Side-chain replacements in a minibinder against Anti-silencing function protein 1

The starting design is a minibinder of 63 residues, modelled against the histone chaperone Anti-silencing function protein 1. Two helices lie across the target's strands and neighbouring loops, with an N-terminal loop and a short C-terminal strand extending the interface.

Target sequence: MSVVSLLGVNILNNPAKFGDSYQFEITFECLEALKSDLEWKLTYVGSATSSEHDQDLDTLLVGPIPVGVNKFIFEADPPDTSKIPDAEILGVTVILLTCSYDNREFVRVGYYVNNEYDSDELNADPPPKPIFEKVRRNILAEKPRVTRFAIKWLVLGA

Starting binder sequence: QKEPNPLFSKADLKFFLEAIEEVIDKTTGKKRKEILEEQYKKYKEGYNEYPENEGEEVEDTSF

This is the structural model for those sequences.
């Protein structure tokens, strides 16, 4: 039984420039008063086959958590483009939105992101050096991949 | 050389490949398709390196 349940994620600025901050409206329910904060984290996954280029984009500690339904906006930093190989910027990538309690991850939401230029001319003939200012990201928000993990909850009055 | 990303199970990679295929199907333009197809090929090779029964699961797309 999870004390905190993710109820929804609404992506407020999508599509957007590759370099724009993310804005996630997160809705969750908390069933019992907790001793510690929740940690929300956004991760850019540079490769599904290697962790070498993963980037921790931002974290947010939220608390104390009221019992009931809670809603907030997580504004997170975009990826550092200097750490992305030029050949890997366009195409489908993954971002992971996770929440942890007491350093234990209990929910992970994966989104696929299609990255392409905002002009047909550039997409038809992409330059070898990416023009990052003209790259748009489109988060495939209709197909989140939600994974839940059972963890120990540290409730008040325990 | 290539180590699996610990953030991705075999099932995660299967669903990622399906997402790439869907984007390819909706993509016009030869060069854009080539980029996506090369990406697909790379991750398909990685997927085939996982043990057969690791990551077998039903995709959960609901909150």
């Amino acid at each position: 039984m999870s004390v905190v349940s993710l109820l929804g994620v609404n992506i407020l600025n999508n599509p957007a420039k590759f370099g724009d901050s993310y804005q996630f409206e997160i809705t969750f329910e908390c069933l019992e008063a907790l001793k510690s904060d929740l940690e929300w984290k956004l991760t850019y996954v540079g490769s599904a086959t290697s962790s070498e280029h993963d980037q921790d984009l931002d974290t947010l500690l939220v608390g104390p958590i009221p019992v009931g339904v809670n809603k907030f906006i997580f504004e997170a930093d975009p990826p550092d483009t200097s750490k992305i190989p030029d050949a890997e910027i366009l195409g489908v990538t993954v971002i992971l939105l996770t929440c942890s309690y007491d350093n234990r991850e209990f929910v992970r939401v994966g989104y696929y992101v299609n990255n392409e230029y905002d002009s047909d001319e550039l997409n038809a003939d992409p330059p070898p050096k990416p023009i990052f200012e003209k790259v748009r990201r489109n988060i495939l928000a209709e197909k989140p991949r939600v994974t839940r993990f059972a963890i120990k909850w540290l409730v008040l009055g325990a | 050389q290539k180590e699996p990303n610990p953030l991705f199970s075999k099932a995660d990679l299967k669903f990622f490949l399906e997402a790439i295929e869907e984007v390819i199907d909706k993509t016009t333009g030869k060069k854009r398709k080539e980029i996506l197809e090369e990406q697909y090929k790379k991750y398909k090779e990685g997927y085939n390196e996982y043990p057969e029964n690791e990551g077998e699961e039903v995709e959960d797309t609901s909150f």

The binder's N-terminal loop meets target residues around V45, A48 and D54. Its first helix covers target V92, V94 and Y112, its second runs past L90 and G91, and its tail lies along R145 to R148. All structures and outcomes here come from computed models and assessment of their interfaces, not from measurement. Each round alters the best design so far, called the reference, and replacements always name binder residues.

Round 1 introduces E3D+F8N, and predicted binding is greatly reduced. The variant cannot be placed reliably on the target, so only the earlier contacts can be read. Binder E3 merely grazes target T49 and S50, whereas F8 rests against target V45, A48 and V94. A small polar asparagine probably covers that nonpolar patch poorly, although the two replacements are not separated.

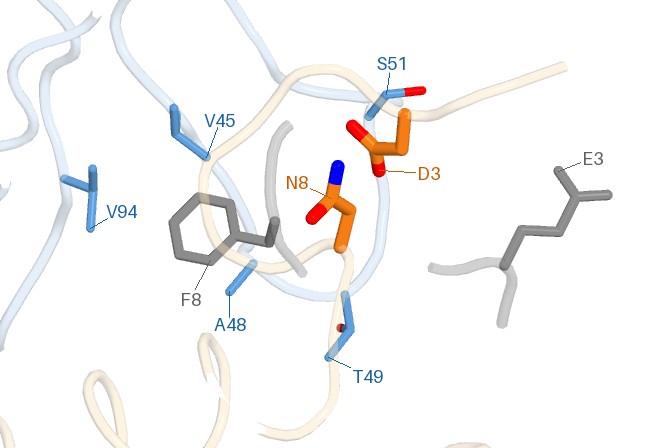
E3D+F8N laid onto the earlier pose, with old side chains in gray, new ones in orange, and target V45, A48, T49, S51 and V94 in blue. Throughout, dashed lines are the polar contacts of just the one model drawn; a bond that most other predictions lack is treated as absent in the text.

In round 2, E3Q+L36Y is predicted to impair binding severely, again leaving no dependable pose. In the reference, L36 of the second helix lies against target G91. Since glycine has no side chain, the helix may approach too closely here to accommodate tyrosine.

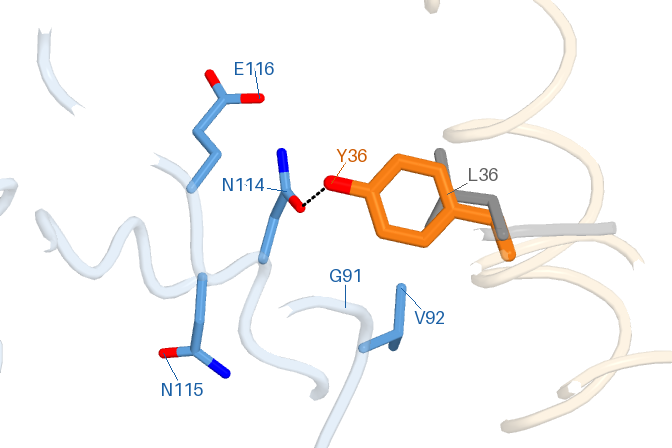
L36Y with target G91, V92, N114, N115 and E116.

With E22D+Y43Q in round 3, the modelled interaction gets much weaker, and the binder's placement is uncertain. In the reference, binder E22 forms a salt bridge with target K143, and Y43 covers the target loop from S47 to T49. Aspartate has less reach and glutamate's neutral relative, glutamine, lacks a broad ring, so either replacement could be responsible.

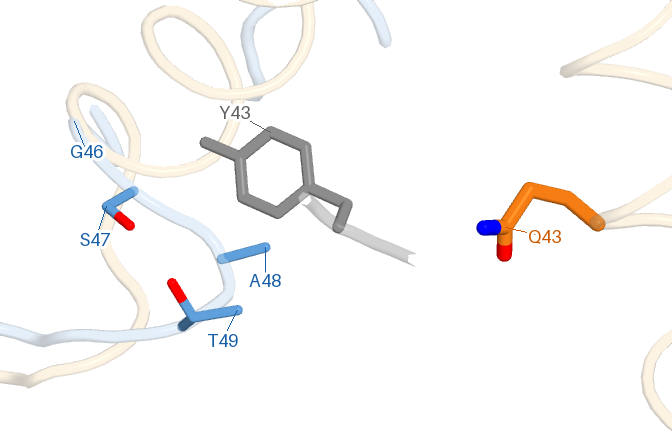
Y43Q laid onto the earlier pose, beside target G46 to T49.

Round 4 tests N5Q+V23Y, which sharply reduces predicted binding and yields no trustworthy complex. Binder N5 normally hydrogen bonds to target D54 and the backbone of S47 and S50, an arrangement that a longer amide might disturb. Tyrosine may also be too bulky where V23 of the first helix meets target V92.

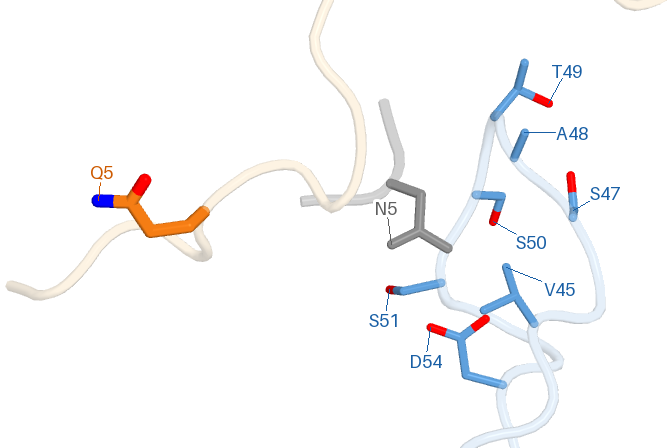
N5Q laid onto the earlier pose, near target S47, S50, S51 and D54.

F15H+Y43R, in round 5, weakens the modelled interaction. The histidine keeps the phenylalanine's contact with target R145, adds a hydrogen bond to it and touches Y112. The arginine exchanges the tyrosine's loop packing for a hydrogen bond to the target G46 backbone and a salt bridge with E88. Elsewhere, binder D60 loses its backbone pairing with target V146. The new polar contacts apparently fail to repay these losses.

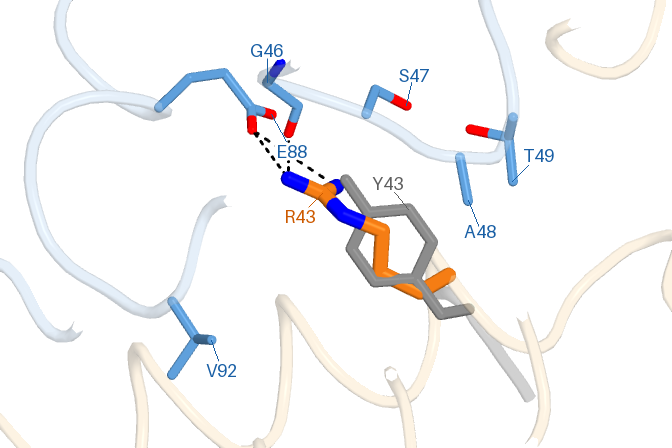
Y43R with target G46 to T49, E88 and V92.

Round 6 makes F16Q+R32M, and predicted binding is improved. In the first helix, F16 lies against target A48, V92, V94 and Y112; glutamine stays against Y112 and hydrogen bonds to the V92 backbone. In the second, methionine gives up the arginine's salt bridge with target E116 but fits against L90, E116 and N123, with a backbone hydrogen bond to N123. Either the satisfied backbone group or the wider packing could explain the gain. Both replacements enter the reference.

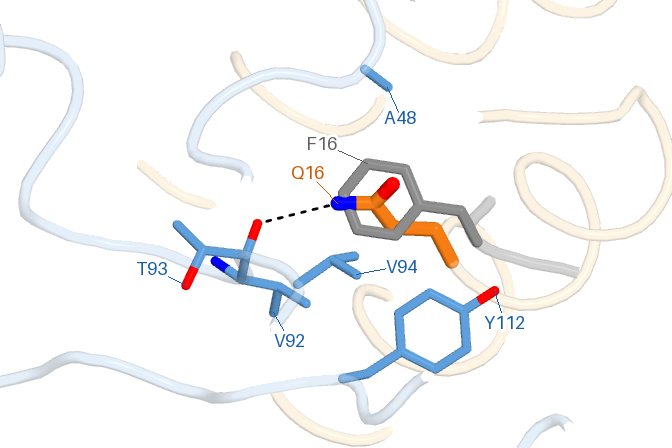
F16Q with target A48, V92, T93, V94 and Y112.

The pair L7D+D12M in round 7 is predicted to impair binding. Binder L7 leans on target L96, while aspartate there finds no lasting partner. Methionine at binder position 12 keeps the backbone hydrogen bond to target Y112 but cannot replace the salt bridge with R145. Both a hydrophobic match and a charge match disappear, and each may contribute.

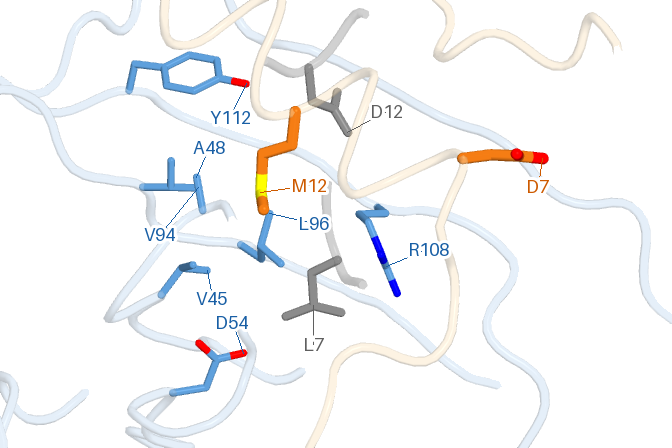
L7D+D12M with target D54, V94, L96, R108 and Y112.

Round 8 brings L7R+K42Y, and the modelled interaction gets weaker. The arginine retains contact with target L96 and adds salt bridges with D54 and D56. The tyrosine hydrogen bonds to target T49, against which the lysine rests in the reference. Although binder Y43 loses a hydrogen bond to the target A48 backbone, the contacts do not readily explain the result.

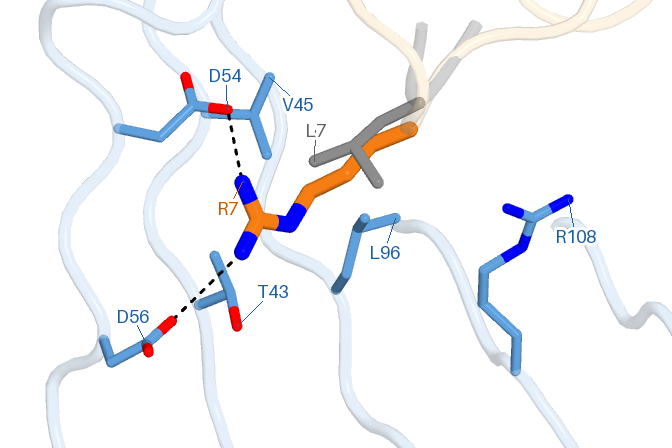
L7R with target T43, D54, D56, L96 and R108.

In round 9, E3Y+E59T is predicted to improve binding. Binder position 3 goes from marginal contact to none that persists. In the binder's strand, E59 only brushes the target, whereas threonine sits against target R145 and hydrogen bonds to T147. Threonine also suits strand geometry, making it the likelier contributor, though it is not tested alone. Both replacements are carried forward.

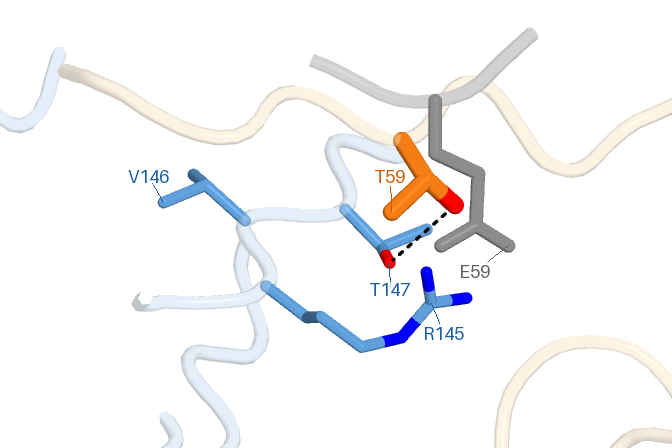
E59T with target R145, V146 and T147.

After F15Y+K42E in round 10, predicted binding is essentially unchanged, and the reference stays. Tyrosine meets target Y112 and R145 as phenylalanine does. Binder K42, which in this reference hydrogen bonds to target T49 and pairs with E88, becomes a glutamate that scarcely reaches T49. This suggests that the lysine's contacts are dispensable.

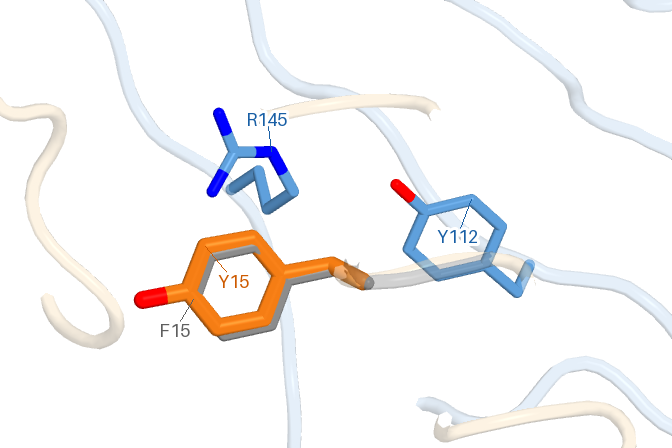
F15Y with target Y112 and R145.

Round 11 applies D60T+S62G, leaving the modelled interaction about as strong as before. Threonine loses the aspartate's salt bridge with target R148 but preserves the backbone pairing with V146. Glycine, replacing a loosely engaged serine, adds a backbone hydrogen bond with target P144. The changes may offset each other, or backbone pairing may matter most here. Neither is retained.

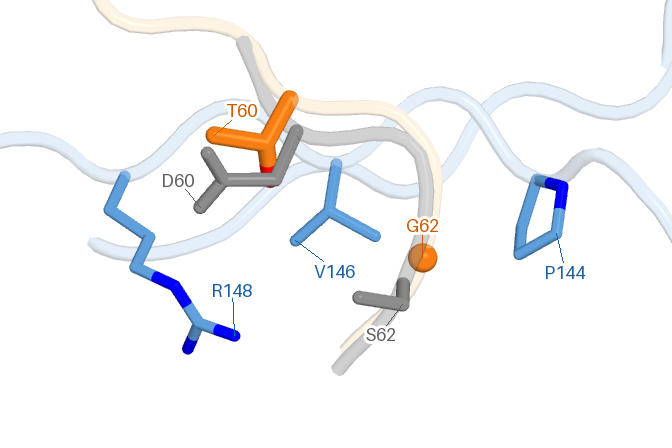
D60T+S62G with target P144, V146 and R148.

K30M+M32E reduces predicted binding in round 12. Binder position 30 has little contact with either side chain. At position 32, glutamate still touches target N123 but abandons L90 and brings its negative charge close to E116. Repulsion and lost packing are plausible causes, consistent with this site accommodating both arginine and methionine.

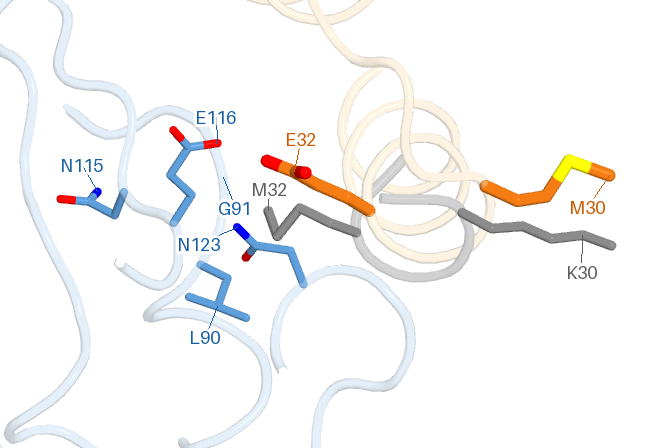
K30M+M32E with target L90, G91, N115, E116 and N123.

Round 13 examines Q16R+Y50M, and the modelled interaction becomes far weaker. Arginine keeps the glutamine's hydrogen bonds and also reaches target G46, A48 and V94, so its contacts show no obvious defect. In the binder loop after the second helix, methionine loses the hydrogen bond from Y50 to the target A48 backbone. That loss, or the cost of a charge among nonpolar groups, may underlie the decline.

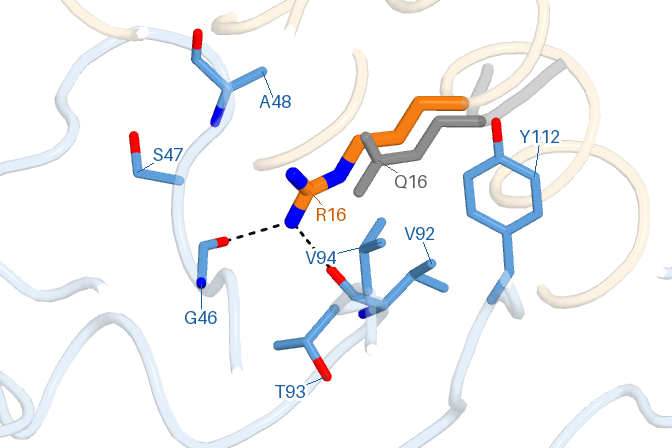
Q16R with target G46, A48, V92, V94 and Y112.

With K42E+V58E in round 14, predicted binding holds roughly level, and the reference is kept. Binder position 42 again loses its bonds to target T49 and E88, while position 58, previously peripheral, gains a backbone hydrogen bond with target R148. A second neutral pairing supports the view that K42 is replaceable, although compensation remains possible.

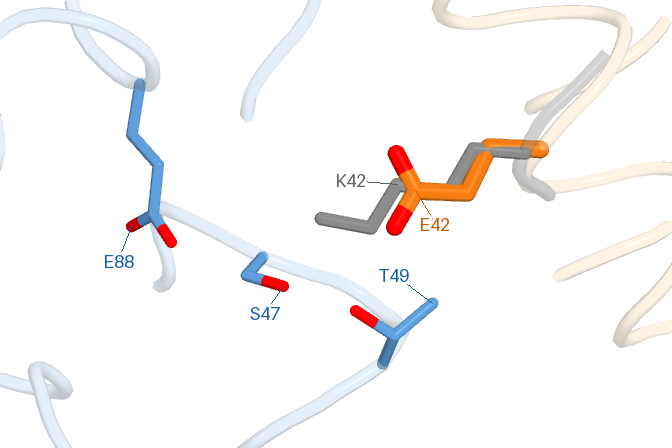
K42E with target S47, T49 and E88.

In round 15, V23G+Q39M is predicted to impair binding greatly. Glycine removes the valine's packing against target V92 and N114 and may destabilize the first helix. Methionine lies against target G91 and V92, but cannot make the glutamine's hydrogen bond to the V92 backbone. Both helices thus give up an interaction with the same target residue, which may account for the large effect.

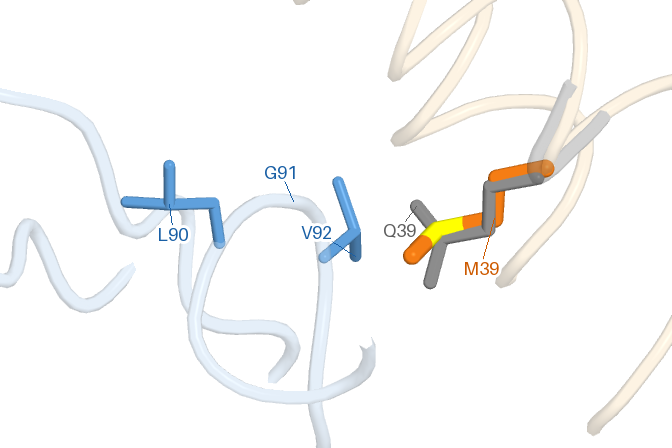
Q39M with target L90, G91 and V92.

Round 16 combines F8H+D12K, and predicted binding is reduced. Histidine leaves the phenylalanine's patch at target V45, A48 and V94 for S51 and D54, while binder N5 loses hydrogen bonds to the target loop. Lysine removes the salt bridge with target R145 and carries the same charge as that former partner. Either mismatch could contribute.

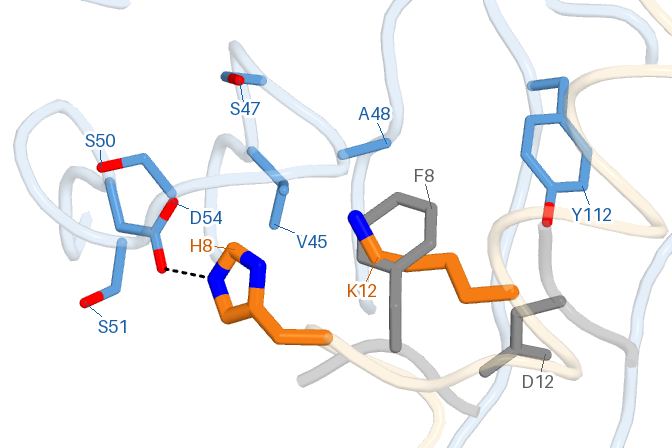
F8H+D12K with target V45, A48, S51, D54 and Y112.

L36D+Y50F, in round 17, makes the modelled interaction much weaker, with no reliable placement of the binder. Aspartate would put a charge where leucine lies against target G91, and phenylalanine lacks the hydroxyl that probably links binder Y50 to the target A48 backbone. Their shares of the loss cannot be distinguished.

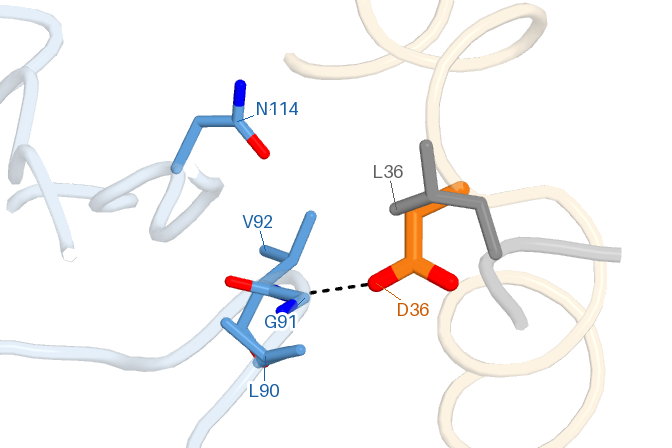
L36D with target L90, G91, V92 and N114.

Round 18 introduces D12E+E22V, and predicted binding falls steeply. Glutamate at binder position 12 keeps the charge and the backbone hydrogen bond to target Y112, yet loses the R145 salt bridge, suggesting that length matters. Valine at position 22 loses the bridge to target K143 and makes no stable contact in its place. The first helix therefore forfeits both charge pairings together.

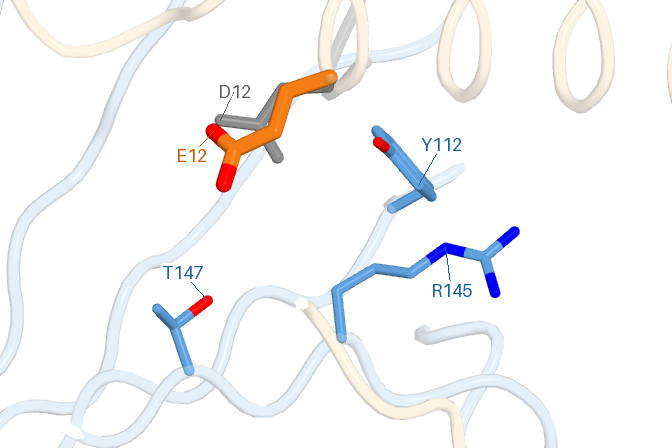
D12E with target Y112, R145 and T147.

The best design overall is the reference established in round 9. It carries E3Y+F16Q+R32M+E59T, its interface is modelled with confidence, and its predicted binding is greatly improved over the start.

Final binder sequence: QKYPNPLFSKADLKFQLEAIEEVIDKTTGKKMKEILEEQYKKYKEGYNEYPENEGEEVTDTSF

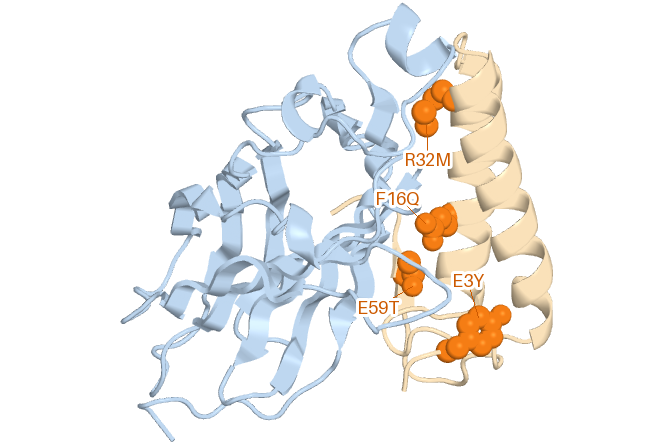
The final complex, with the target in pale blue, the binder in pale orange and side chains that differ from the start as orange spheres.

Because replacements come in pairs, preferences at single positions remain inferences. At the centre of the interface, the predictions favor moderately sized aliphatic side chains at binder positions 23 and 36, against target V92 and G91, together with glutamines at 16 and 39 that bond to the V92 backbone. They favor methionine at binder position 32, beside target L90 and E116. Around the target loop containing A48, the favored binder has a short amide at 5, hydrophobic L7 and F8 on the adjoining nonpolar surface, and tyrosines at 43 and 50.

Along the target's K143 to R148 segment, the predictions favor binder D12 and E22 opposite the positive charges, an aromatic ring at 15, threonine at 59 and backbone pairing at 60. Binder F63 nestles among target L6, V9, V109 and V146, but is never varied. Binder positions 42, 58, 60 and 62 appear tolerant of the side chains tried. The changes to avoid are bulk or glycine at 23, bulk or charge at 36, charge at 7 or 16, negative charge at 32, polar replacements at 8, and loss of the first helix's salt bridges. Additional polar contacts alone do not ensure stronger predicted binding.